# Editing a minibinder against an archaeal GNAT acetyltransferase

The target is a GNAT family acetyltransferase from Archaea.

Target sequence: MSQDLTYELLGWPPGGPKLPLDHKRFSYAGKFVMTNTGKAVARDGETIVAAIAFNEDRTDEHTLWLRYVTVARDRRGEGIGPELVSLVRDHAVERGYERIRIAVNNPFAYEALYRAGFTYTGETTGIAELVLEYQPSTPGENGTTTERERDTYQDGLDEFRDRDLSGDETAFLESRVGSEPPDR

Starting binder: GLSQEEIQREILERTEQILQILQSENKDLEKIMELILEIEYLLEDFKNKKIAKKIMSMISFLSNNPEAVDDEELLKEAISKTKEAIEALR

Modelled complex:
Amino acid sequence: MSQDLTYELLGWPPGGPKLPLDHKRFSYAGKFVMTNTGKAVARDGETIVAAIAFNEDRTDEHTLWLRYVTVARDRRGEGIGPELVSLVRDHAVERGYERIRIAVNNPFAYEALYRAGFTYTGETTGIAELVLEYQPSTPGENGTTTERERDTYQDGLDEFRDRDLSGDETAFLESRVGSEPPDR
Amino acid sequence: GLSQEEIQREILERTEQILQILQSENKDLEKIMELILEIEYLLEDFKNKKIAKKIMSMISFLSNNPEAVDDEELLKEAISKTKEAIEALR
């Protein structure tokens, strides 16, 4: 019996509900008490199993930032986070946003976001997170985009290779040496 | 754009406000999280990795332990991490 999850948009910036998440199940539970961010959730029945908070870029009203994504610790690795990101992404496209951005701090999130259509911008935050971006208008008009796309993907993986990594992260990165970005 | 010194000063001011709230009778968790979000915005352009690590230790603790406003042991650790961040910023 696979997941029977529902994904629900609860509010759009500059407002959304306070979400009282159990800090024992969710990282960043405190971030979800704010009411000045948009919110979306994934539910298993009536139980929240993932949440996302998002708002507009401070200075560019055409850019939406996915600020915090959290999945219940016992539900991680099931693809729930990327699916919730994809819900918000699609709503943002409908609302006319030109760019959707997210900062990631581990190679598994990096890979998952590539599968959701995000690509590495080459930018990092002041705390060394990698900035990925989704653009609704599809590029790829030139005949060498696959080579450039692979190089950009590998540049982001190289950023992680220079860090203190778990054994699982190291094994994952070794398996991706020279590979093309994953299918969307 | 703000200079690195101006960014650091802005982060310090907000971190001091967080400490004041944590030490107050009526600990407003929403205000703490708003200040943290403002600090995170400032960190996007802040380049001092050593100081940023101390700030992120405080941010991570508060974000993952919202009950610190009601729990004496967690409150002590929240205050300690906030004071460490302030020391690094000064």
């Amino acid at each position: 019996m696979s997941q029977d999850l529902t994904y629900e948009l609860l509010g759009w910036p500059p407002g959304g509900p306070k979400l009282p998440l159990d800090h024992k199940r969710f990282s960043y539970a405190g971030k979800f008490v704010m009411t000045n961010t948009g919110k979306a959730v994934a539910r298993d029945g009536e139980t929240i199993v993932a949440a996302i908070a998002f708002n507009e870029d401070r200075t560019d009203e055409h850019t939406l930032w996915l600020r915090y994504v959290t999945v219940a610790r016992d539900r991680r690795g099931e693809g729930i986070g990327p699916e919730l990101v994809s819900l918000v992404r699609d709503h943002a496209v409908e609302r006319g946003y030109e760019r959707i951005r997210i900062a990631v701090n581990n190679p598994f999130a990096y890979e998952a976001l590539y599968r959701a259509g995000f690509t590495y911008t080459g930018e990092t935050t002041g705390i060394a997170e990698l900035v990925l971006e989704y653009q609704p208008s599809t590029p790829g008009e030139n005949g060498t985009t696959t080579e450039r796309e692979r190089d950009t993907y590998q540049d982001g993986l190289d950023e992680f290779r220079d860090r203190d990594l778990s054994g699982d992260e190291t094994a994952f990165l070794e398996s991706r040496v020279g590979s093309e970005p994953p299918d969307r | 754009g703000l200079s690195q010194e101006e960014i650091q000063r802005e982060i310090l001011e907000r971190t001091e406000q967080i400490l004041q709230i944590l030490q107050s009778e009526n600990k407003d968790l929403e205000k703490i999280m708003e200040l943290i979000l403002e600090i995170e915005y400032l960190l996007e352009d802040f380049k001092n990795k050593k100081i940023a690590k101390k700030i992120m230790s405080m941010i991570s603790f508060l974000s993952n332990n919202p009950e610190a406003v009601d729990d004496e042991e967690l409150l002590k650790e929240a205050i300690s991490k906030t004071k460490e961040a302030i020391e690094a910023l000064r």

All structures and outcomes here come from a predictive model, and real binding may differ.

## Round 1: L37E + E40Y + L43I

What do these edits to the binder's helix 2 do?

Prediction: The variant ranks far worse than the starting design, which remains the incumbent. In that design, L37 rests against target M34, E40 forms a salt bridge with target K31 and a hydrogen bond with Y68, and L43 grazes target G126 and I127. The variant cannot be placed reliably, and no single edit can be blamed.

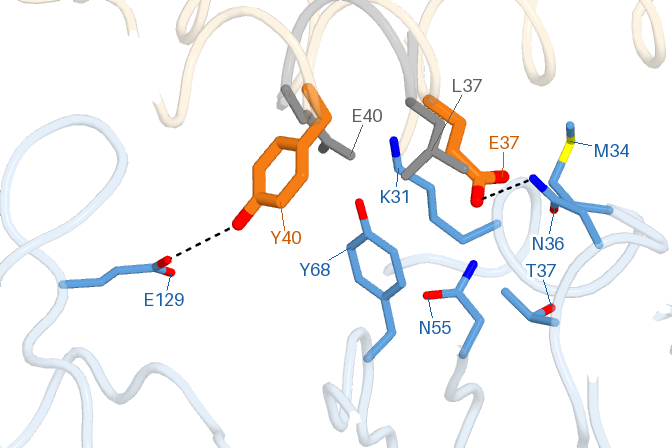
L37E + E40Y near target K31, M34 and Y68, with old side chains gray, new ones orange and target residues blue. The close-ups each come from a single predicted structure, whose polar contacts are dashed; the text counts only contacts that most of the models share.

## Round 2: E67Q

Does removing a charge from helix 4 matter?

Prediction: Computed binding goes up, and E67Q joins the incumbent. Both glutamate and glutamine lie against target H23 and hydrogen-bond to it, so the contacts don't explain the gain. A neutral amide may be cheaper to shield from water.

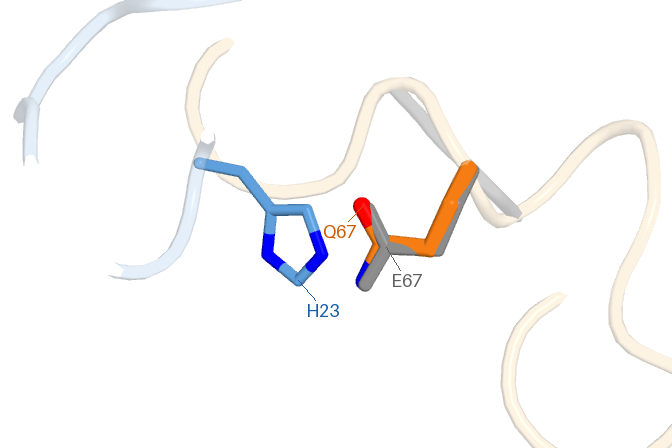
E67Q beside target H23.

## Round 3: E40Y

How does this helix 2 edit fare alone?

Prediction: It comes out far behind, with no dependable pose, and is dropped. Tyrosine cannot reproduce glutamate's salt bridge to target K31, and its ring may not fit beside target Y68. This edit alone could account for round 1.

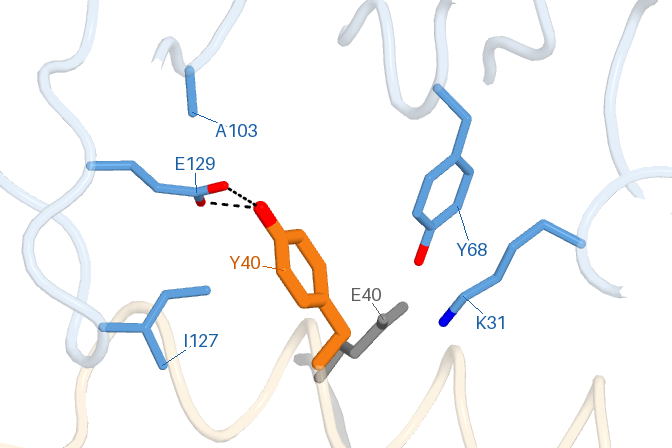
E40Y with target K31, Y68 and E129.

## Round 4: F46L

What about a smaller side chain in the loop after helix 2?

Prediction: The ranking is about level, so F46 stays. Phenylalanine only brushes target G126 and leucine makes no consistent contact, suggesting that this position contributes little.

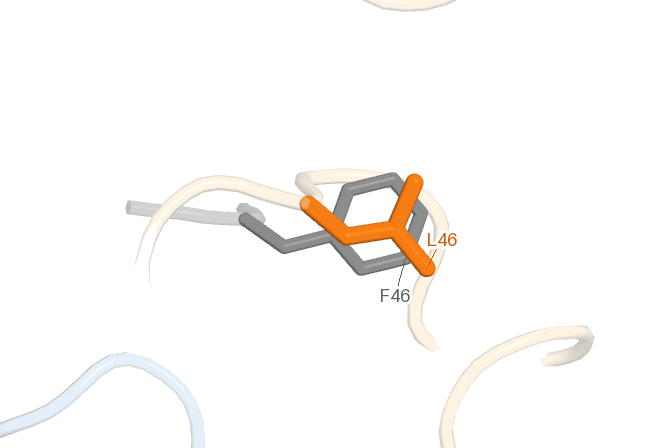
F46L, with no target residue close enough to draw.

## Round 5: E40D + I59L + P66V

What follows from editing helices 2, 3 and 4 together?

Prediction: The variant is far inferior by the score, lacks a reliable pose and is discarded. In the incumbent, I59 skims target K31, while P66 sits against target H23, A29 and G30. Aspartate keeps E40's charge but may be too short to reach target K31 and Y68, though the other edits could also be responsible.

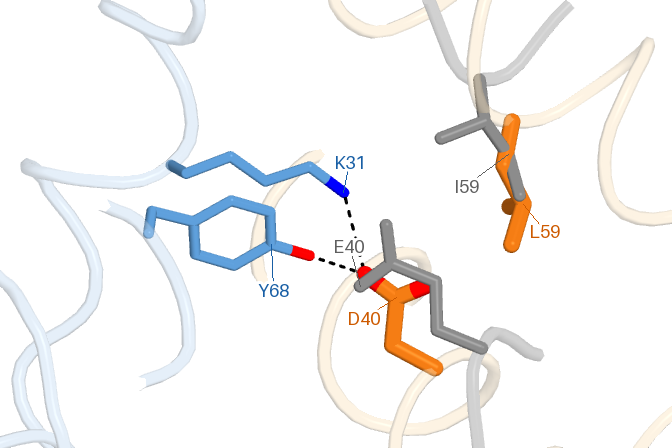
E40D + I59L near target K31 and Y68.

## Round 6: E30V + L43F + I59R

How do these replacements in helices 2 and 3 compare?

Prediction: Computed binding is essentially unchanged, and the incumbent stands. E30 touches target M34 and hydrogen-bonds to T35, whereas valine leans on target V33. F43 meets target G126 more fully than leucine does, and R59 has no lasting contact. Gains and losses may cancel.

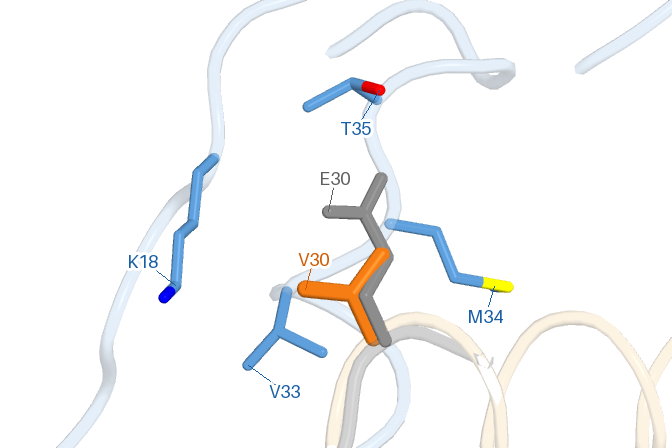
E30V among target K18, V33, M34 and T35.

## Round 7: E30S

What does a small polar residue do here?

Prediction: It ties with the incumbent and is not kept. Serine gives up the hydrogen bonds to target T35 but touches target V33 and bonds to its backbone, which may compensate.

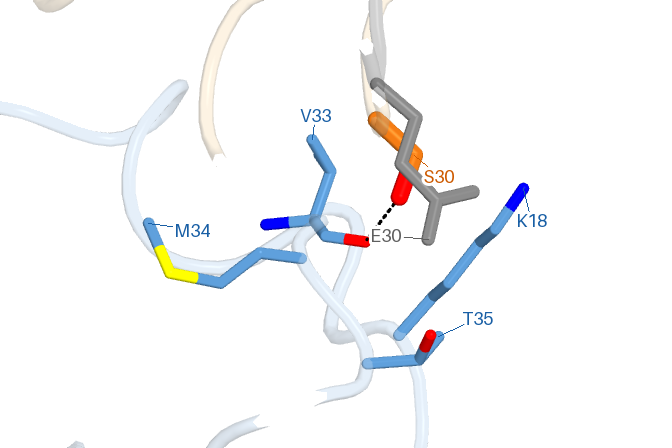
E30S near target V33, M34 and T35.

## Round 8: Q67R

How does a positive charge fare on helix 4?

Prediction: The design ranks worse, so Q67 stays. Arginine still lies against target H23 but loses the hydrogen bond, and binder P66 loses contact with target A29. Glutamate and glutamine can both accept a hydrogen bond from histidine, which arginine's side chain cannot.

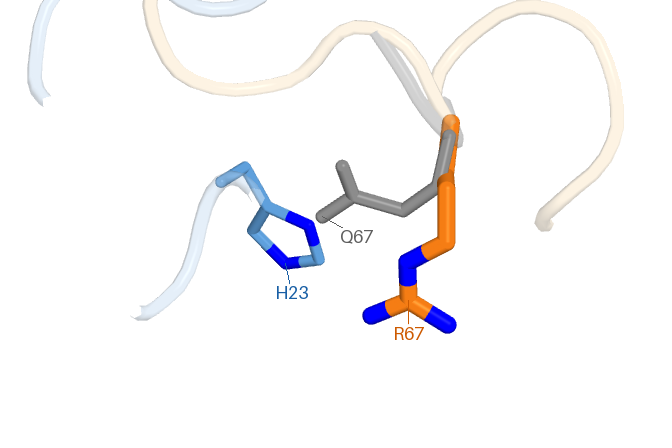
Q67R beside target H23.

## Round 9: E34F

Does an aromatic ring at this helix 2 position make a difference?

Prediction: The score hardly moves, and E34 is retained. Either side chain only grazes target M34 and N36, so the ring apparently finds little surface to cover.

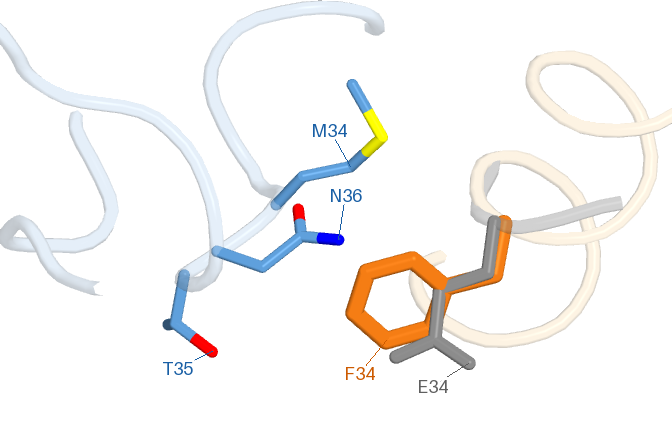
E34F near target M34, T35 and N36.

## Round 10: Y41E

What happens when a helix 2 tyrosine becomes an acid?

Prediction: The variant comes out ahead and becomes the incumbent. Tyrosine hydrogen-bonds to target N55 and lies against R58 and R67. Glutamate keeps that bond and forms a salt bridge with target R67, a plausible source of the gain. Binder D45 also pairs with target R58, and binder E44 meets target W65, although P66 slips off target A29.

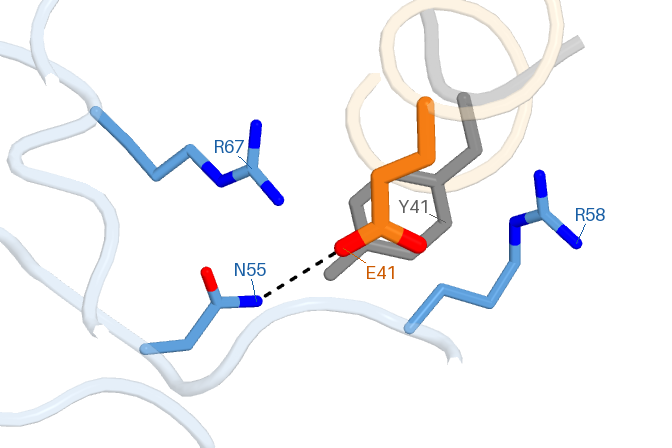
Y41E with target N55, R58 and R67.

## Round 11: E41I + E44F + K49Q

What if charged residues in helices 2 and 3 turn neutral?

Prediction: The result is superior by the score, and all three edits are carried forward. I41 trades glutamate's bonds to target N55 and R67 for packing against R58 and R67. E44 pairs with target R67 but sits near the like-charged D57; F44 instead covers target W65 and T125, with a backbone hydrogen bond to G126. Q49 bonds to the backbone of target G126, which lysine barely reaches.

Binder E30, M33 and L43 gain packing against target T35, K31 and I127 respectively, while D45 loses its salt bridge. Better packing and less repulsion may outweigh the lost ion pairs, but the credit cannot be divided.

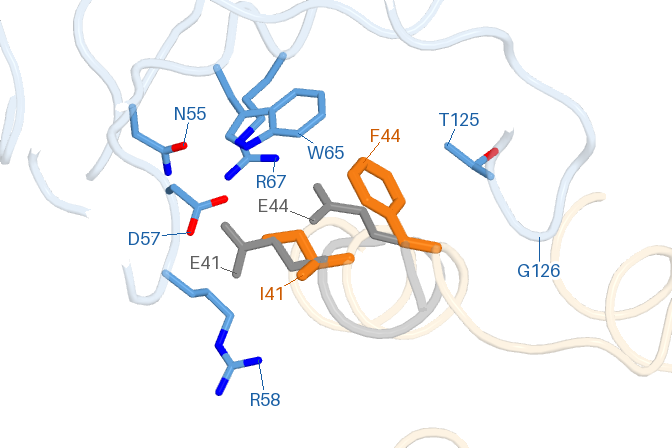
E44F + E41I among target D57, R58, W65, R67, T125 and G126.

## Round 12: N64L

How does a nonpolar residue do at the end of helix 3?

Prediction: Computed binding goes down, so N64 stays. Asparagine nestles against target Y28 and hydrogen-bonds to its backbone. Leucine's side chain cannot make that bond and only skims target H23 and Y28. Binder S63 also loses its backbone bond to target A29, and M33 its contact with target K31, suggesting that N64 steadies the region.

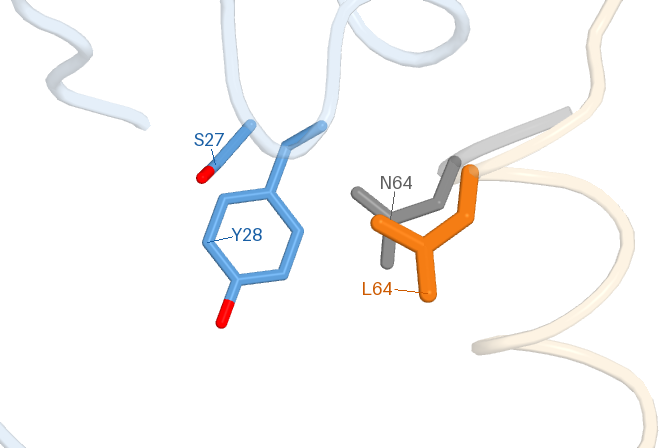
N64L near target S27 and Y28.

## Round 13: M33D

And an acid in place of this helix 2 methionine?

Prediction: It ranks far worse and is rejected, with no trustworthy pose. M33 fits against target G30, K31, V33 and M34. Aspartate probably loses that packing and puts a charge on a largely nonpolar surface.

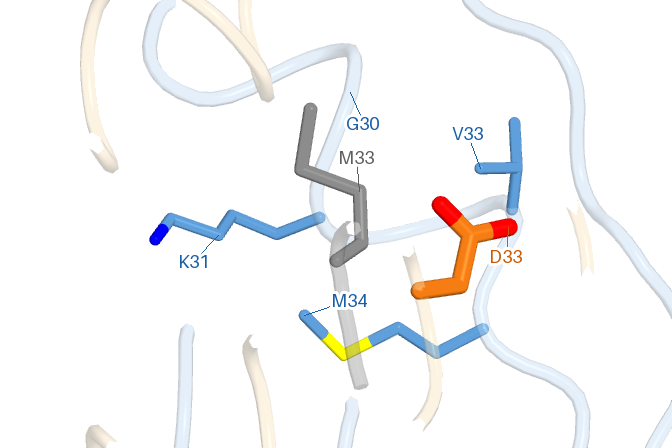
M33D with target G30, K31, V33 and M34.

## Round 14: M33F + E34A + E40I

What comes of an all-nonpolar set on helix 2?

Prediction: The variant falls far behind, and the incumbent holds. No convincing pose emerges. The edits replace M33's flexible chain, trim E34 where it now touches target M34 and N36, and remove E40's charge opposite target K31. Losing E40 is a likely cause given round 3, but is not isolated here.

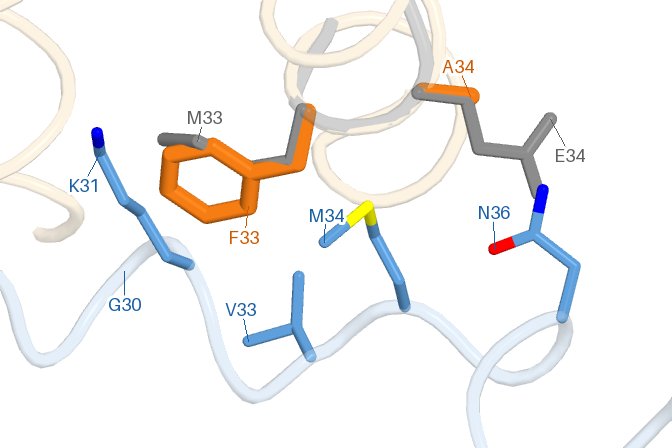
M33F + E34A, overlaid on the incumbent's pose, near target G30, K31, V33, M34 and N36.

## Round 15: I41E + M56W + P66S

How does restoring a glutamate fare alongside edits to helices 3 and 4?

Prediction: Computed binding drops sharply, and nothing is kept. E41 regains its salt bridge with target R67 but leaves R58. W56 touches target I127, as methionine does. S66 barely meets target G30, whereas proline rests on both G30 and H23. Binder F44 and S63 lose backbone bonds to target G126 and A29. Since E41 helps in round 10, the other edits or its new surroundings may be responsible.

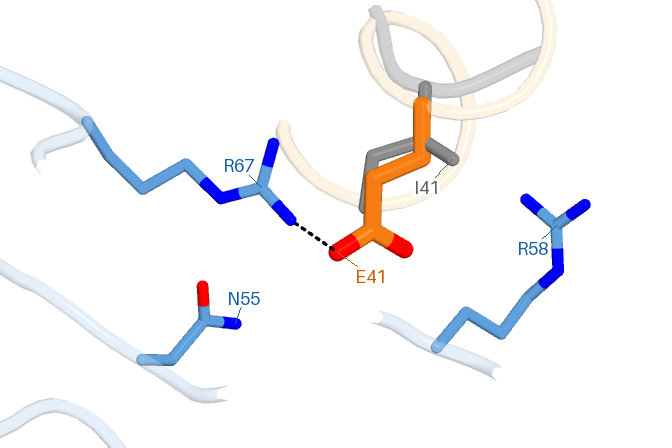
I41E with target N55, R58 and R67.

## Round 16: E30Y

What does tyrosine do at binder position 30?

Prediction: The design is far inferior by the score, so E30 remains. Tyrosine keeps the hydrogen bonds to target T35 and touches M34, but loses the incumbent's salt bridge to target K18 and its contact with V33. Binder E34 also parts from target M34 and N36. Serine and valine are tolerated without a charge, so bulk is the likelier problem.

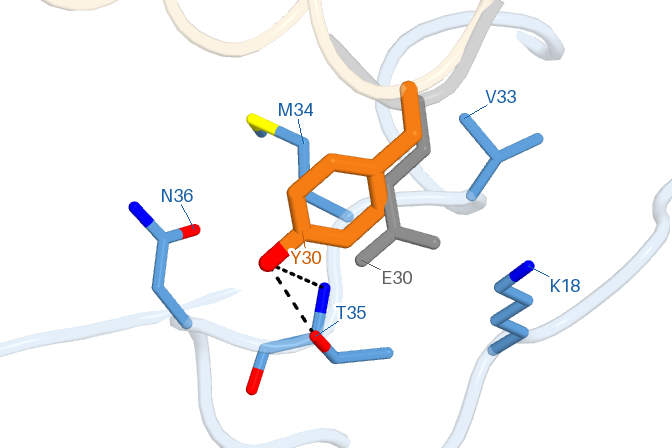
E30Y among target K18, V33, M34, T35 and N36.

## Round 17: E34K

Does reversing this helix 2 charge matter?

Prediction: The two designs rank about equally, and E34 stays. Lysine lies against target M34 and N36 just as glutamate does, so charge seems unimportant here.

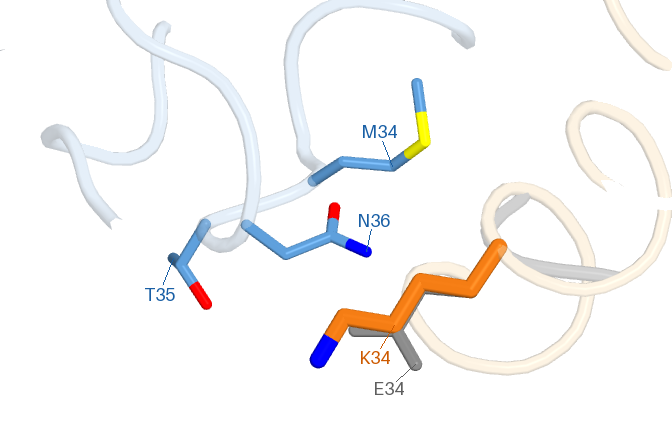
E34K near target M34, T35 and N36.

## Round 18: E30Q

What about glutamate's neutral counterpart at binder position 30?

Prediction: Computed binding holds steady, and the incumbent stands. Glutamine still touches target V33 and T35 and hydrogen-bonds to the T35 side chain. The lost bonds to target K18 and the T35 backbone appear dispensable.

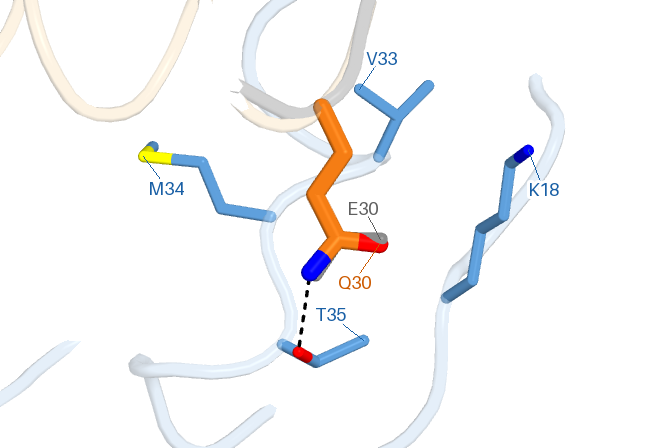
E30Q with target K18, V33, M34 and T35.

## The resulting design

The best design is the round 11 variant, carrying Y41I + E44F + K49Q + E67Q. It ranks far better than the start, and its interface is predicted with confidence.

Final binder: GLSQEEIQREILERTEQILQILQSENKDLEKIMELILEIEILLFDFKNQKIAKKIMSMISFLSNNPQAVDDEELLKEAISKTKEAIEALR

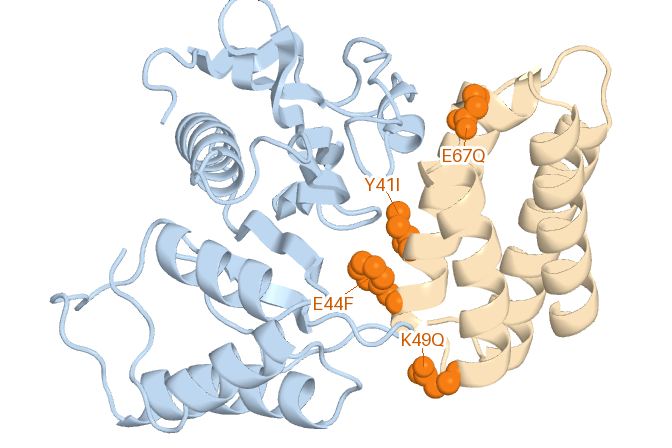
The final complex, with the target pale blue, the binder pale orange and side chains that differ from the start as orange spheres.

## What this target wants

On the binder's helix 2, the predictions favor methionine at 33 against the target's G30–M34 stretch and glutamate at 40 facing target K31 and Y68. Every variant that changes either loses its pose. They also favor nonpolar I41 and F44 with polar Q49, as a set, against target R58, R67, W65, T125 and G126.

Around helices 3 and 4, the modelled interface relies on hydrogen bonds: the S63 backbone to target A29 and G30, N64 to target Y28, and neutral Q67 to target H23. Binder L37, M56 and P66 add packing, though none is tested alone.

Binder positions 34 and 46 appear tolerant, as does 30 with small or medium side chains. The predictions argue against tyrosine at 30 or 40, aspartate at 33, leucine at 64 and arginine at 67.